Designing an antibody against a cold shock domain

The surface this antibody covers is a patch of β-strands bearing exposed aromatic rings, with a few acidic side chains among them and lysines on the strands and neighbouring loops. It belongs to a CSD (cold shock domain) containing protein from Chloroflexota. All structures and binding outcomes here are computed predictions, not laboratory measurements.

Target sequence: MPYRDTWATCEKCGKQFIFTVEEQRRLNDLGFGVETPSLCPDCLRAEELTPGPHDGVVKWYDPDKGYGFIIQRSGNEIFFHRSGIGVTGPDRLRIKDGARVSYRVAPSGKGPQAVDVVPLEEEEGGPE

Starting antibody Fv: VH: QVQLQESGPGLVKPSETLSLTCTVSGFIVGFYALHWVRQAPGKGLEWLGVIGRFEPPSYNTPFTSRLTISVDTSKNQFSLKLSSVTAADTAVYYCAREDSPHTLHWGQGTLVTVSS VL: EIVLTQSPDFQSVTPKEKVTITCRASQSVGTNLHWYQQKPDQSPKLLIKHASTLQSGIPSRFSGSGSGTDFTLTINSLEAEDAATYYCQQMSNNPVTFGQGTKLEIK

Folding the sequences together gives this model.
Amino acid sequence: MPYRDTWATCEKCGKQFIFTVEEQRRLNDLGFGVETPSLCPDCLRAEELTPGPHDGVVKWYDPDKGYGFIIQRSGNEIFFHRSGIGVTGPDRLRIKDGARVSYRVAPSGKGPQAVDVVPLEEEEGGPE
Amino acid sequence: QVQLQESGPGLVKPSETLSLTCTVSGFIVGFYALHWVRQAPGKGLEWLGVIGRFEPPSYNTPFTSRLTISVDTSKNQFSLKLSSVTAADTAVYYCAREDSPHTLHWGQGTLVTVSS
Amino acid sequence: EIVLTQSPDFQSVTPKEKVTITCRASQSVGTNLHWYQQKPDQSPKLLIKHASTLQSGIPSRFSGSGSGTDFTLTINSLEAEDAATYYCQQMSNNPVTFGQGTKLEIK
Repeated sequence: MPYRDTWATCEKCGKQFIFTVEEQRRLNDLGFGVETPSLCPDCLRAEELTPGPHDGVVKWYDPDKGYGFIIQRSGNEIFFHRSGIGVTGPDRLRIKDGARVSYRVAPSGKGPQAVDVVPLEEEEGGPE
Repeated sequence: QVQLQESGPGLVKPSETLSLTCTVSGFIVGFYALHWVRQAPGKGLEWLGVIGRFEPPSYNTPFTSRLTISVDTSKNQFSLKLSSVTAADTAVYYCAREDSPHTLHWGQGTLVTVSS
Repeated sequence: EIVLTQSPDFQSVTPKEKVTITCRASQSVGTNLHWYQQKPDQSPKLLIKHASTLQSGIPSRFSGSGSGTDFTLTINSLEAEDAATYYCQQMSNNPVTFGQGTKLEIK
């Protein structure tokens, strides 16, 4: 897989930045798209604090403890509690380590946390 | 990057209170279980206690009367106070974040010597 | 309290050889047993989590196995940089406990 450093321009602030090989490999390993980003790292981190919705990857979820963390596209982590899971019944079992999820960001007394966490379907529509 | 850095006086007199602060970057302290562990020179690792994200601190039995762990979310820090120290409390003190269930991501450690 | 007992306490080893370190728990911890490497003047570094899962960035010569009460850390082909003290750790029950450590030296 031939990754290479690529120049990009931030659509929000206009700053040019490098989409590094390291970042491309990280995004690929997590299952994010490896397309040239539209936001620089600083603007992406700021965008990830808005209510969303956003995409992420469940870093881990412990059903016994009732909480976990989602890896955001920026590489930051955001906390979620079981009460923030936005699906019921068997679909709750899809909230597990490595799962792709959509979520929103809500304030809390400890800082921003993820709510309305729902599993995302696979991108490809092929046979299951 | 997730980083934890201990700070505080390296020398504490016997009978006084040892006070350490863990300053972190790359995460918000209020959402994680946060631990203190120490290691006397040439010895093994000794768990001191934890402060949980939804729970009051829990301390290892020998320390319950002397140890206080607290979190300052406005500064993104957590701290340790150990009262009535003796030479036996000389150790490298580590702060740590619970990273996955049941594992620890460690700070760099700071040596505290208890001596007159 | 769950006591973790490591064996051996100390081992002097030749590069390229296989090294096996054991950890025995006084009661079952399932797979909630983790291995750390600590070099002099450094903090512990996670090697193996949940008995057998290799932590990201750790060389594949390290592996772990076991469940319940008996666990093993294996270094398949020892490198000079692997000279360190190794600890097992459980957090299945409070208090969190560590093995007493196994110090590896290079011959």

Antibody residues are marked HC for the heavy chain or LC for the light chain, and unmarked residues belong to the target. Numbering runs sequentially along each chain instead of following an antibody scheme.

At the start, the heavy chain's three binding loops make the contacts. CDR-H1 lies against Phe69, Phe79 and the loop around Lys110, CDR-H2 meets Tyr67, Phe79 and His81, and CDR-H3 reaches Trp60 and nearby charged residues. Each step edits the template, meaning the best design so far, and is compared with it.

What happens with aspartate in place of HC Gly30 and asparagine in place of HC Phe54? Predicted affinity decreases. The glycine, in CDR-H1, only grazes Lys110, while the phenylalanine, in CDR-H2, rests against Phe79 and His81. Losing that aromatic packing may be the cost, but the variant cannot be placed reliably on the target, so its contacts are unknown.

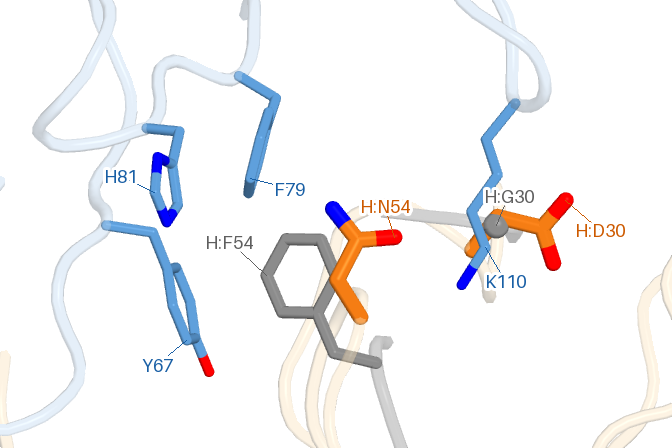
HC Gly30 to aspartate and HC Phe54 to asparagine, with old side chains in gray, new ones in orange, and target Tyr67, Phe79, His81 and Lys110 in blue. Only one of the repeated predictions is pictured each time, with dashes for its possible hydrogen bonds; a bond that most other predictions lack is treated as absent in the text.

What if aspartate in place of HC Gly30 comes with arginine in place of HC Tyr32? This pair is also predicted to be damaging. The tyrosine lies against Phe69 and hydrogen bonds to Glu77. Arginine could in principle pair with that glutamate, but it lacks an aromatic ring, and no dependable model of the complex emerges.

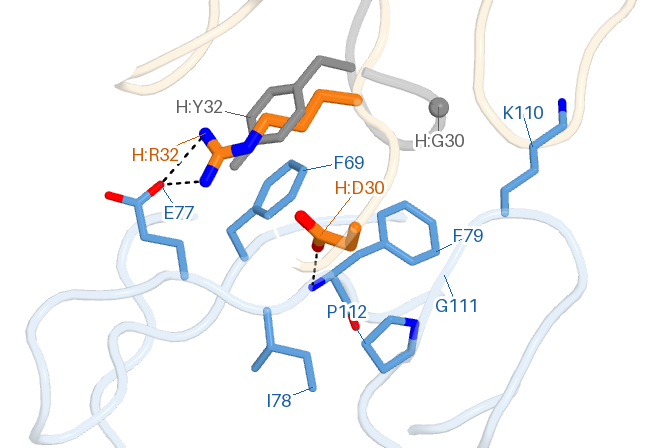
HC Gly30 to aspartate and HC Tyr32 to arginine, near Phe69, Glu77, Phe79 and Lys110.

How does the design fare with asparagine in place of HC Phe31 and proline in place of HC Arg53? Predicted affinity increases, and both edits enter the template. The phenylalanine spreads across Phe69, Phe79 and the stretch from Lys110 to Gln113. The smaller asparagine keeps both ring contacts and hydrogen bonds to the Lys110 backbone. Proline gives up the arginine's hydrogen bond to Tyr67, but packs against Tyr67 and Phe79 and keeps a backbone hydrogen bond to Lys110. It also removes a positive charge beside Lys65, which plausibly helps, though the two edits cannot be separated. The gain comes despite a lost salt bridge between HC Arg97 and Glu77.

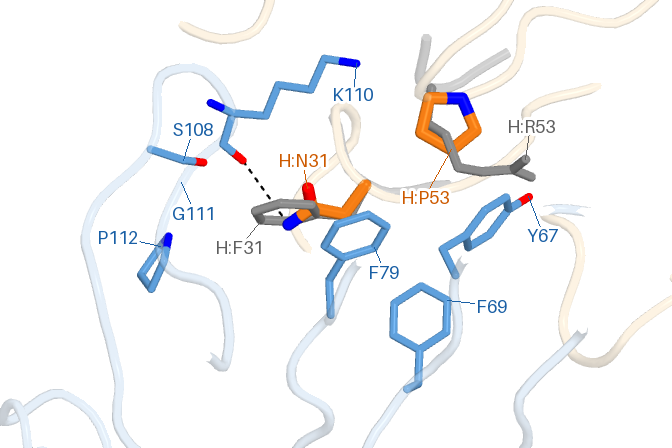
HC Phe31 to asparagine and HC Arg53 to proline, with Tyr67, Phe69, Phe79 and Lys110.

What about aspartate in place of HC Pro53 and tryptophan in place of HC Pro101? Predicted affinity decreases sharply. Both prolines sit against aromatic rings, the first on Tyr67 and Phe79 and the second, in CDR-H3, on Trp60. Charge at one site or bulk at the other may spoil the fit, although the variant's position is too uncertain to tell.

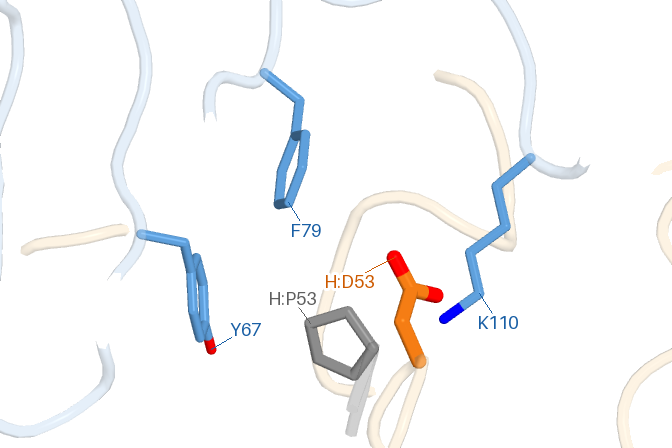
HC Pro53 to aspartate, overlaid on the template's pose beside Tyr67, Phe79 and Lys110.

What do arginine in place of HC Tyr32 and lysine in place of HC Pro101 do? They are predicted to be very damaging. Residues that contact Phe69, Glu77 and Trp60 give way to long, positively charged side chains, and no clear binding arrangement results. Such charges may be unwelcome on a surface already carrying several lysines.

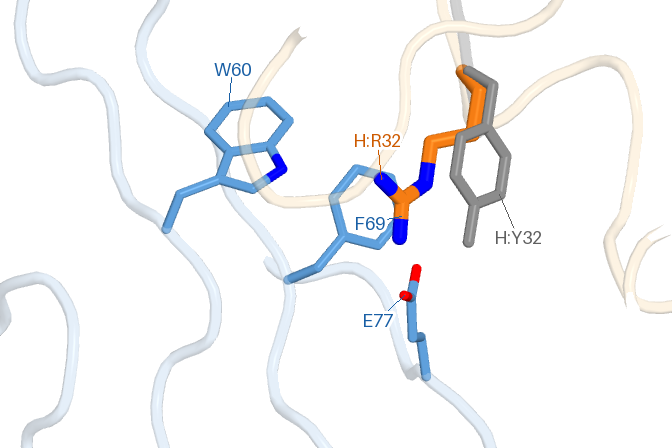
HC Tyr32 to arginine, overlaid on the template's pose with Trp60, Phe69 and Glu77.

Where do asparagine in place of HC Phe54 and glutamine in place of HC Asp99 lead? To a large decrease in predicted affinity. In this template the phenylalanine touches Tyr67, Phe79 and His81, and the aspartate forms a salt bridge with Lys59 while sitting near the like-charged Glu77. The new contacts are unresolved, but losing the ring and the bridge may outweigh any relief from repulsion.

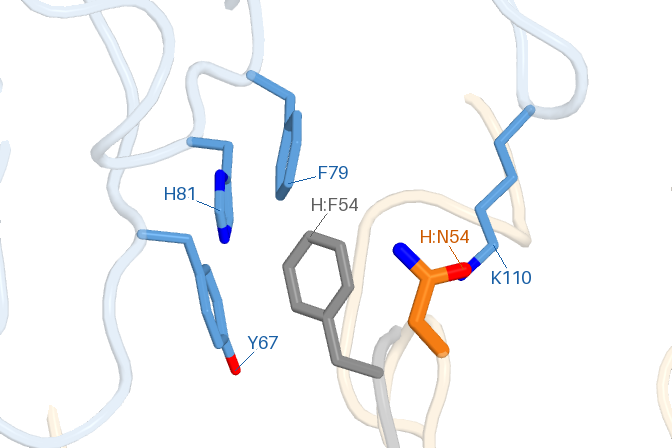
HC Phe54 to asparagine, overlaid on the template's pose with Tyr67, Phe79, His81 and Lys110.

What follows from glutamate in place of HC Gly52 and glycine in place of HC His102? Predicted affinity increases greatly, and this becomes the template. HC Gly52 has no steady contact, whereas the glutamate reaches from CDR-H2 to form a salt bridge with Lys65 and a hydrogen bond to Tyr67, both natural partners for a carboxylate. HC position 102 makes no lasting contact before or after, but glycine could alter how CDR-H3 bends, so either edit may contribute.

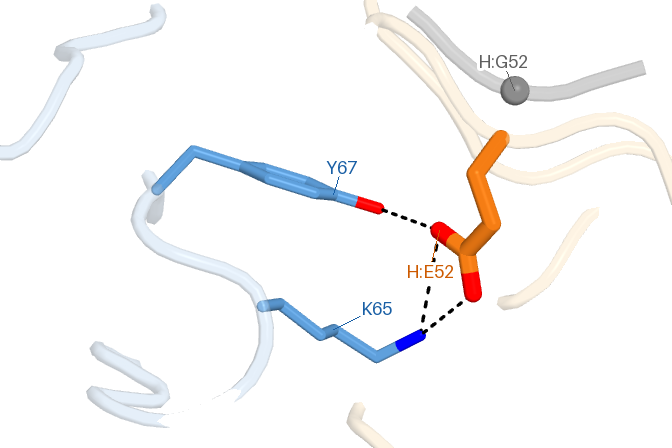
HC Gly52 to glutamate, with Lys65 and Tyr67.

How about tryptophan in place of HC Asn31 and aspartate in place of HC Pro53? The combination is predicted to be strongly damaging. It removes the asparagine that touches Phe69 and Phe79 and bonds to the Lys110 backbone, along with the proline on Tyr67. There is no trustworthy structure to inspect, but both pairs containing HC Asp53 fare badly, suggesting that a carboxylate suits this aromatic spot poorly.

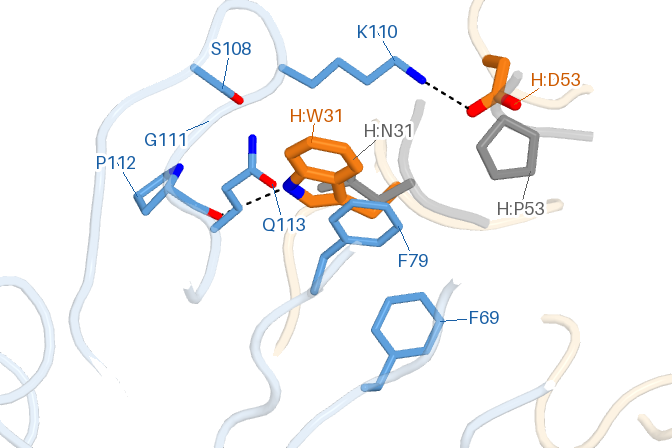
HC Asn31 to tryptophan and HC Pro53 to aspartate, with Phe69, Phe79 and the Lys110 loop.

What comes of aspartate in place of HC Ile28 and leucine in place of HC Ser100? Predicted affinity decreases steeply. Like the isoleucine, the aspartate only brushes the Lys110 loop, and it forms no salt bridge. Leucine turns the serine's glancing contact with Trp60 into real packing, but HC Gly30 loses its backbone hydrogen bond to Lys110. A disturbed CDR-H1 may cost more than the added packing returns.

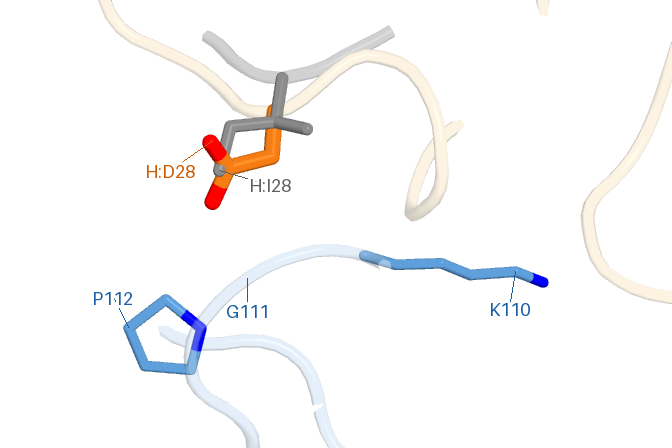
HC Ile28 to aspartate, beside Lys110, Gly111 and Pro112.

How does the template respond to aspartate in place of HC Asn31 and glutamate in place of HC Phe54? Its predicted affinity decreases greatly. Both original residues touch Phe79, with the asparagine also on Phe69 and the phenylalanine on His81. Crowding two acids around those rings may be costly, since charges resist leaving water, but the variant has no well-defined placement to confirm this.

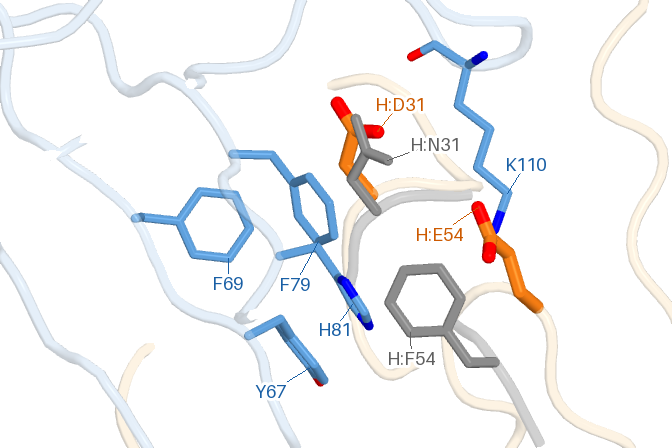
HC Asn31 to aspartate and HC Phe54 to glutamate, overlaid on the template's pose with Phe69, Phe79, His81 and Lys110.

What about isoleucine in place of HC Tyr32 and alanine in place of HC Asp99? These are predicted to be highly damaging. Isoleucine still meets Phe69 but has no hydroxyl for Glu77, while alanine keeps the backbone hydrogen bond to Trp60 and adds one to Lys59. The antibody shifts, bringing HC Asn31 and HC Thr73 against Lys110 and pairing HC Arg97 with Glu77. Those gains apparently fall short of the losses: HC Gly30 and HC Asn31 no longer hydrogen bond to Lys110, and HC Asn31 leaves Phe69.

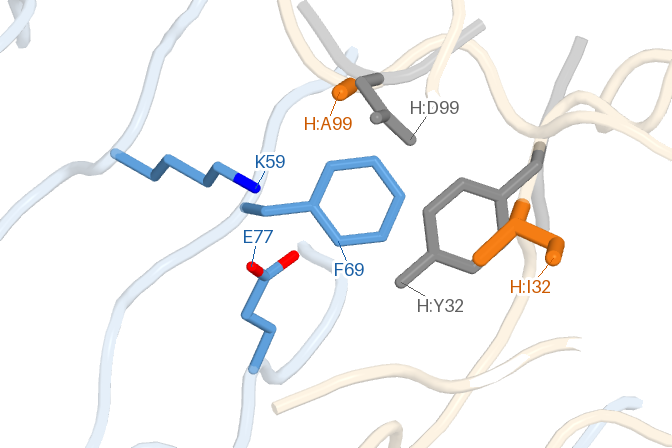
HC Tyr32 to isoleucine and HC Asp99 to alanine, with Lys59, Phe69 and Glu77.

What if two starting residues return, phenylalanine in place of HC Asn31 and glycine in place of HC Glu52? The pair is predicted to be tolerated, with about the same affinity, and the template stays. The glutamate's bonds to Lys65 and Tyr67 vanish, but phenylalanine regains its broad packing. Salt bridges also form from HC Arg97 to Glu77 and from HC Asp99 to Lys59, though that aspartate again sits near Glu77. These changes may balance out. Since this variant differs from the start only by HC Pro53 and HC Gly102, those two edits together appear to be worth a good deal.

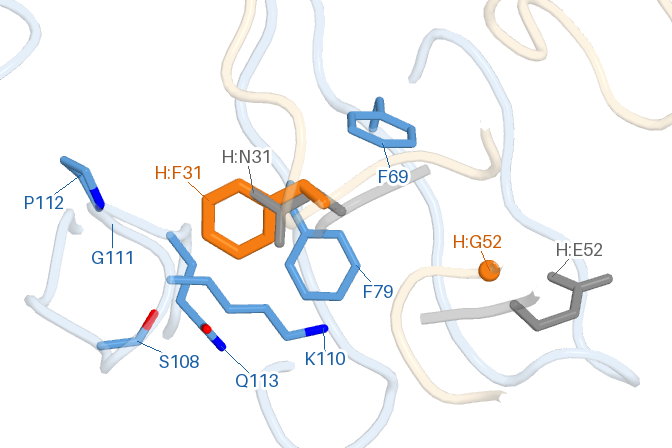
HC Asn31 to phenylalanine and HC Glu52 to glycine, with Phe69, Phe79 and the Lys110 loop.

What is the effect of glutamate in place of HC Arg97 and alanine in place of HC Pro101? Predicted affinity decreases sharply. The arginine sits near Lys59, so reversing its charge looks attractive, but an acid could also repel Glu77, its partner in some designs. Alanine offers Trp60 less surface than proline does. With no reliable complex, both explanations remain tentative.

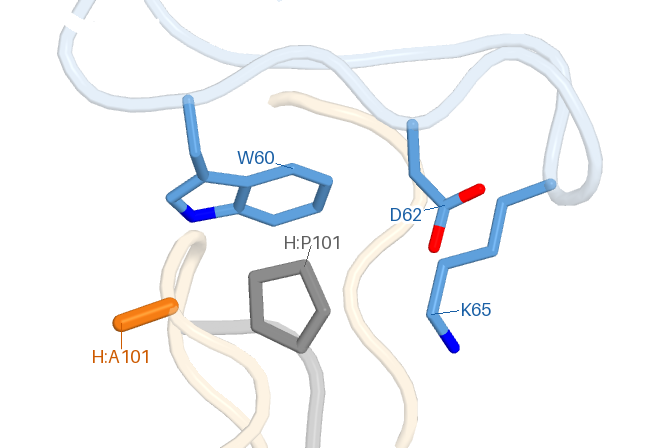
HC Pro101 to alanine, overlaid on the template's pose with Trp60, Asp62 and Lys65.

How do tyrosine in place of HC Gly30 and valine in place of HC Pro101 fare? They are predicted to be severely damaging, and the binding geometry becomes uncertain. The glycine bonds through its backbone to Lys110, and the proline leans on Trp60. Both residue types have unusual backbone preferences, so replacing them may reshape their loops.

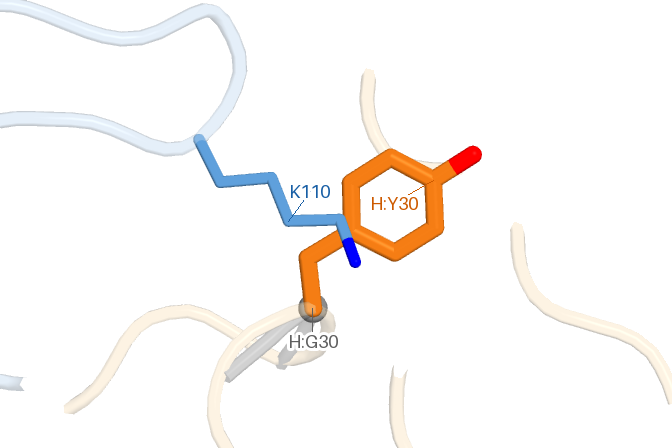
HC Gly30 to tyrosine, next to Lys110.

What happens with tryptophan in place of HC Ala33 and leucine in place of HC Pro53? Again predicted affinity decreases by a wide margin. The alanine lightly touches Lys65 and Tyr67, and the proline rests on that same tyrosine. Two larger side chains may overcrowd this spot, although the prediction offers no firm picture of them.

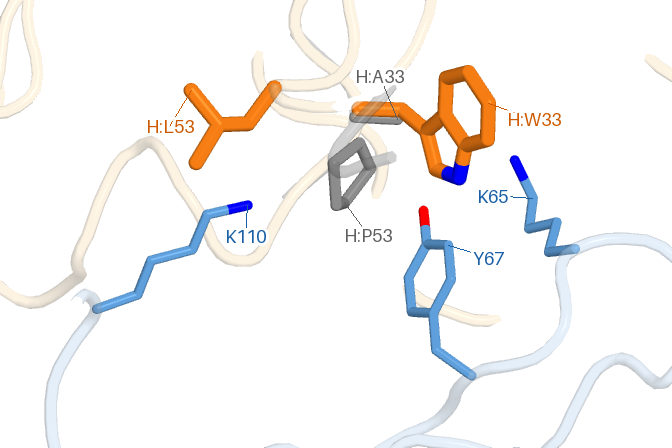
HC Ala33 to tryptophan and HC Pro53 to leucine, with Lys65, Tyr67 and Lys110.

And threonine in place of HC Gly30 with glutamate in place of HC Asp99? This is predicted to be very damaging. Threonine packs against Lys110, and glutamate forms a salt bridge with Lys59 while approaching the like-charged Glu77. The original backbone hydrogen bonds, to Lys110 and Trp60 respectively, are gone, suggesting that the new side-chain contacts are a poor exchange.

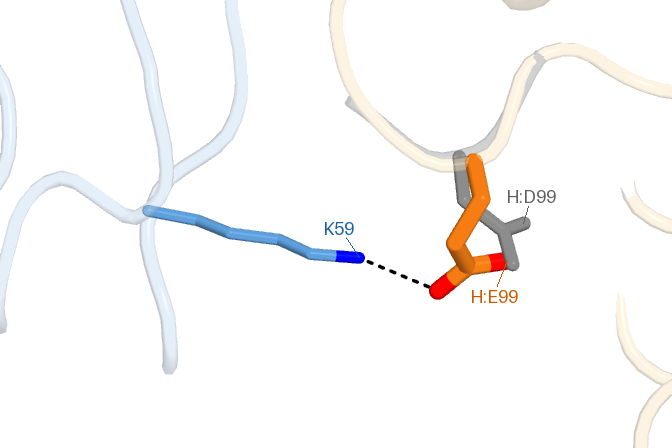
HC Asp99 to glutamate, beside Lys59.

What results from aspartate in place of HC Phe54 and arginine in place of LC Pro95? The pair is predicted to be advantageous, and both edits are kept. Aspartate trades packing on Phe79 and His81 for a salt bridge with Lys110, so the ring is dispensable here. Earlier pairs with asparagine or glutamate at this site may suffer from their other edit, or from lacking this combination of charge and length. LC position 95, in CDR-L3, has no steady target contact with either side chain, though an indirect effect is possible. HC Pro101 also gains contact with Lys65.

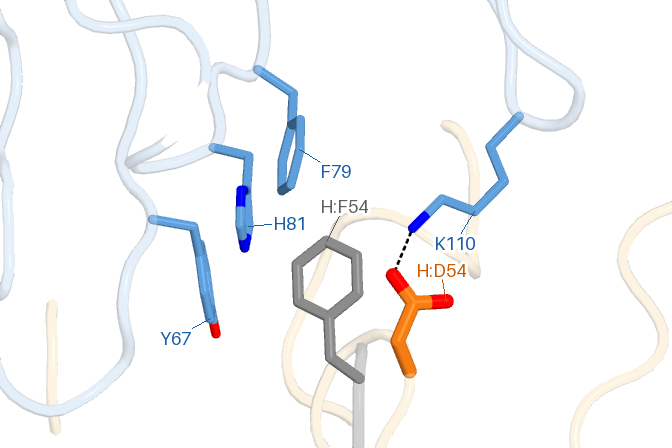
HC Phe54 to aspartate, with Tyr67, Phe79, His81 and Lys110.

This design is the best overall, with predicted affinity far above the start and a confidently modelled interface. It carries HC Asn31, HC Glu52, HC Pro53, HC Asp54, HC Gly102 and LC Arg95.

Final sequence: VH: QVQLQESGPGLVKPSETLSLTCTVSGFIVGNYALHWVRQAPGKGLEWLGVIEPDEPPSYNTPFTSRLTISVDTSKNQFSLKLSSVTAADTAVYYCAREDSPGTLHWGQGTLVTVSS VL: EIVLTQSPDFQSVTPKEKVTITCRASQSVGTNLHWYQQKPDQSPKLLIKHASTLQSGIPSRFSGSGSGTDFTLTINSLEAEDAATYYCQQMSNNRVTFGQGTKLEIK

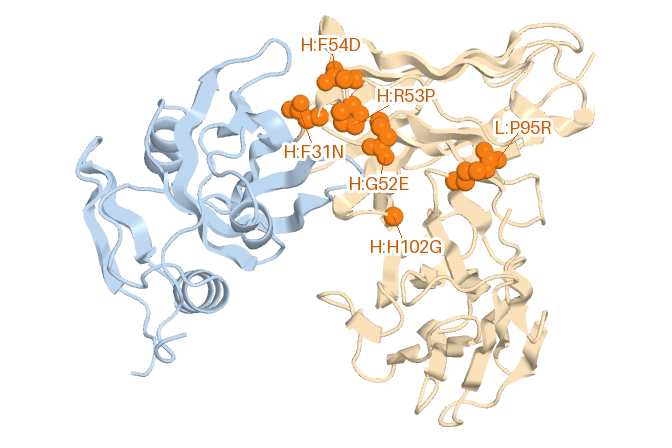
The whole final complex, with the target in pale blue, the antibody in pale orange and side chains that differ from the start as orange spheres.

The predictions favor a binder that covers this target's aromatic rings with uncharged side chains: asparagine or phenylalanine at HC position 31 on Phe69 and Phe79, HC Tyr32 on Phe69 with a hydrogen bond to Glu77, HC Pro53 on Tyr67 and Phe79, and HC Pro101 on Trp60. Around the rings they favor matched charges, with HC Glu52 and HC Glu98 at Lys65, HC Asp54 at Lys110 and HC Arg97 at Glu77. They also favor keeping the backbone hydrogen bonds of HC Gly30 and HC Asp99, and possibly a glycine at HC position 102.

Because every edit comes paired, the things to avoid are tendencies. Predicted affinity decreases in designs that enlarge HC Gly30 or HC Ala33, replace HC Tyr32 or HC Pro101, or put an acid at HC position 31 or 53. Negative charge appears most useful where it can reach a lysine while the uncharged contacts at the centre stay in place.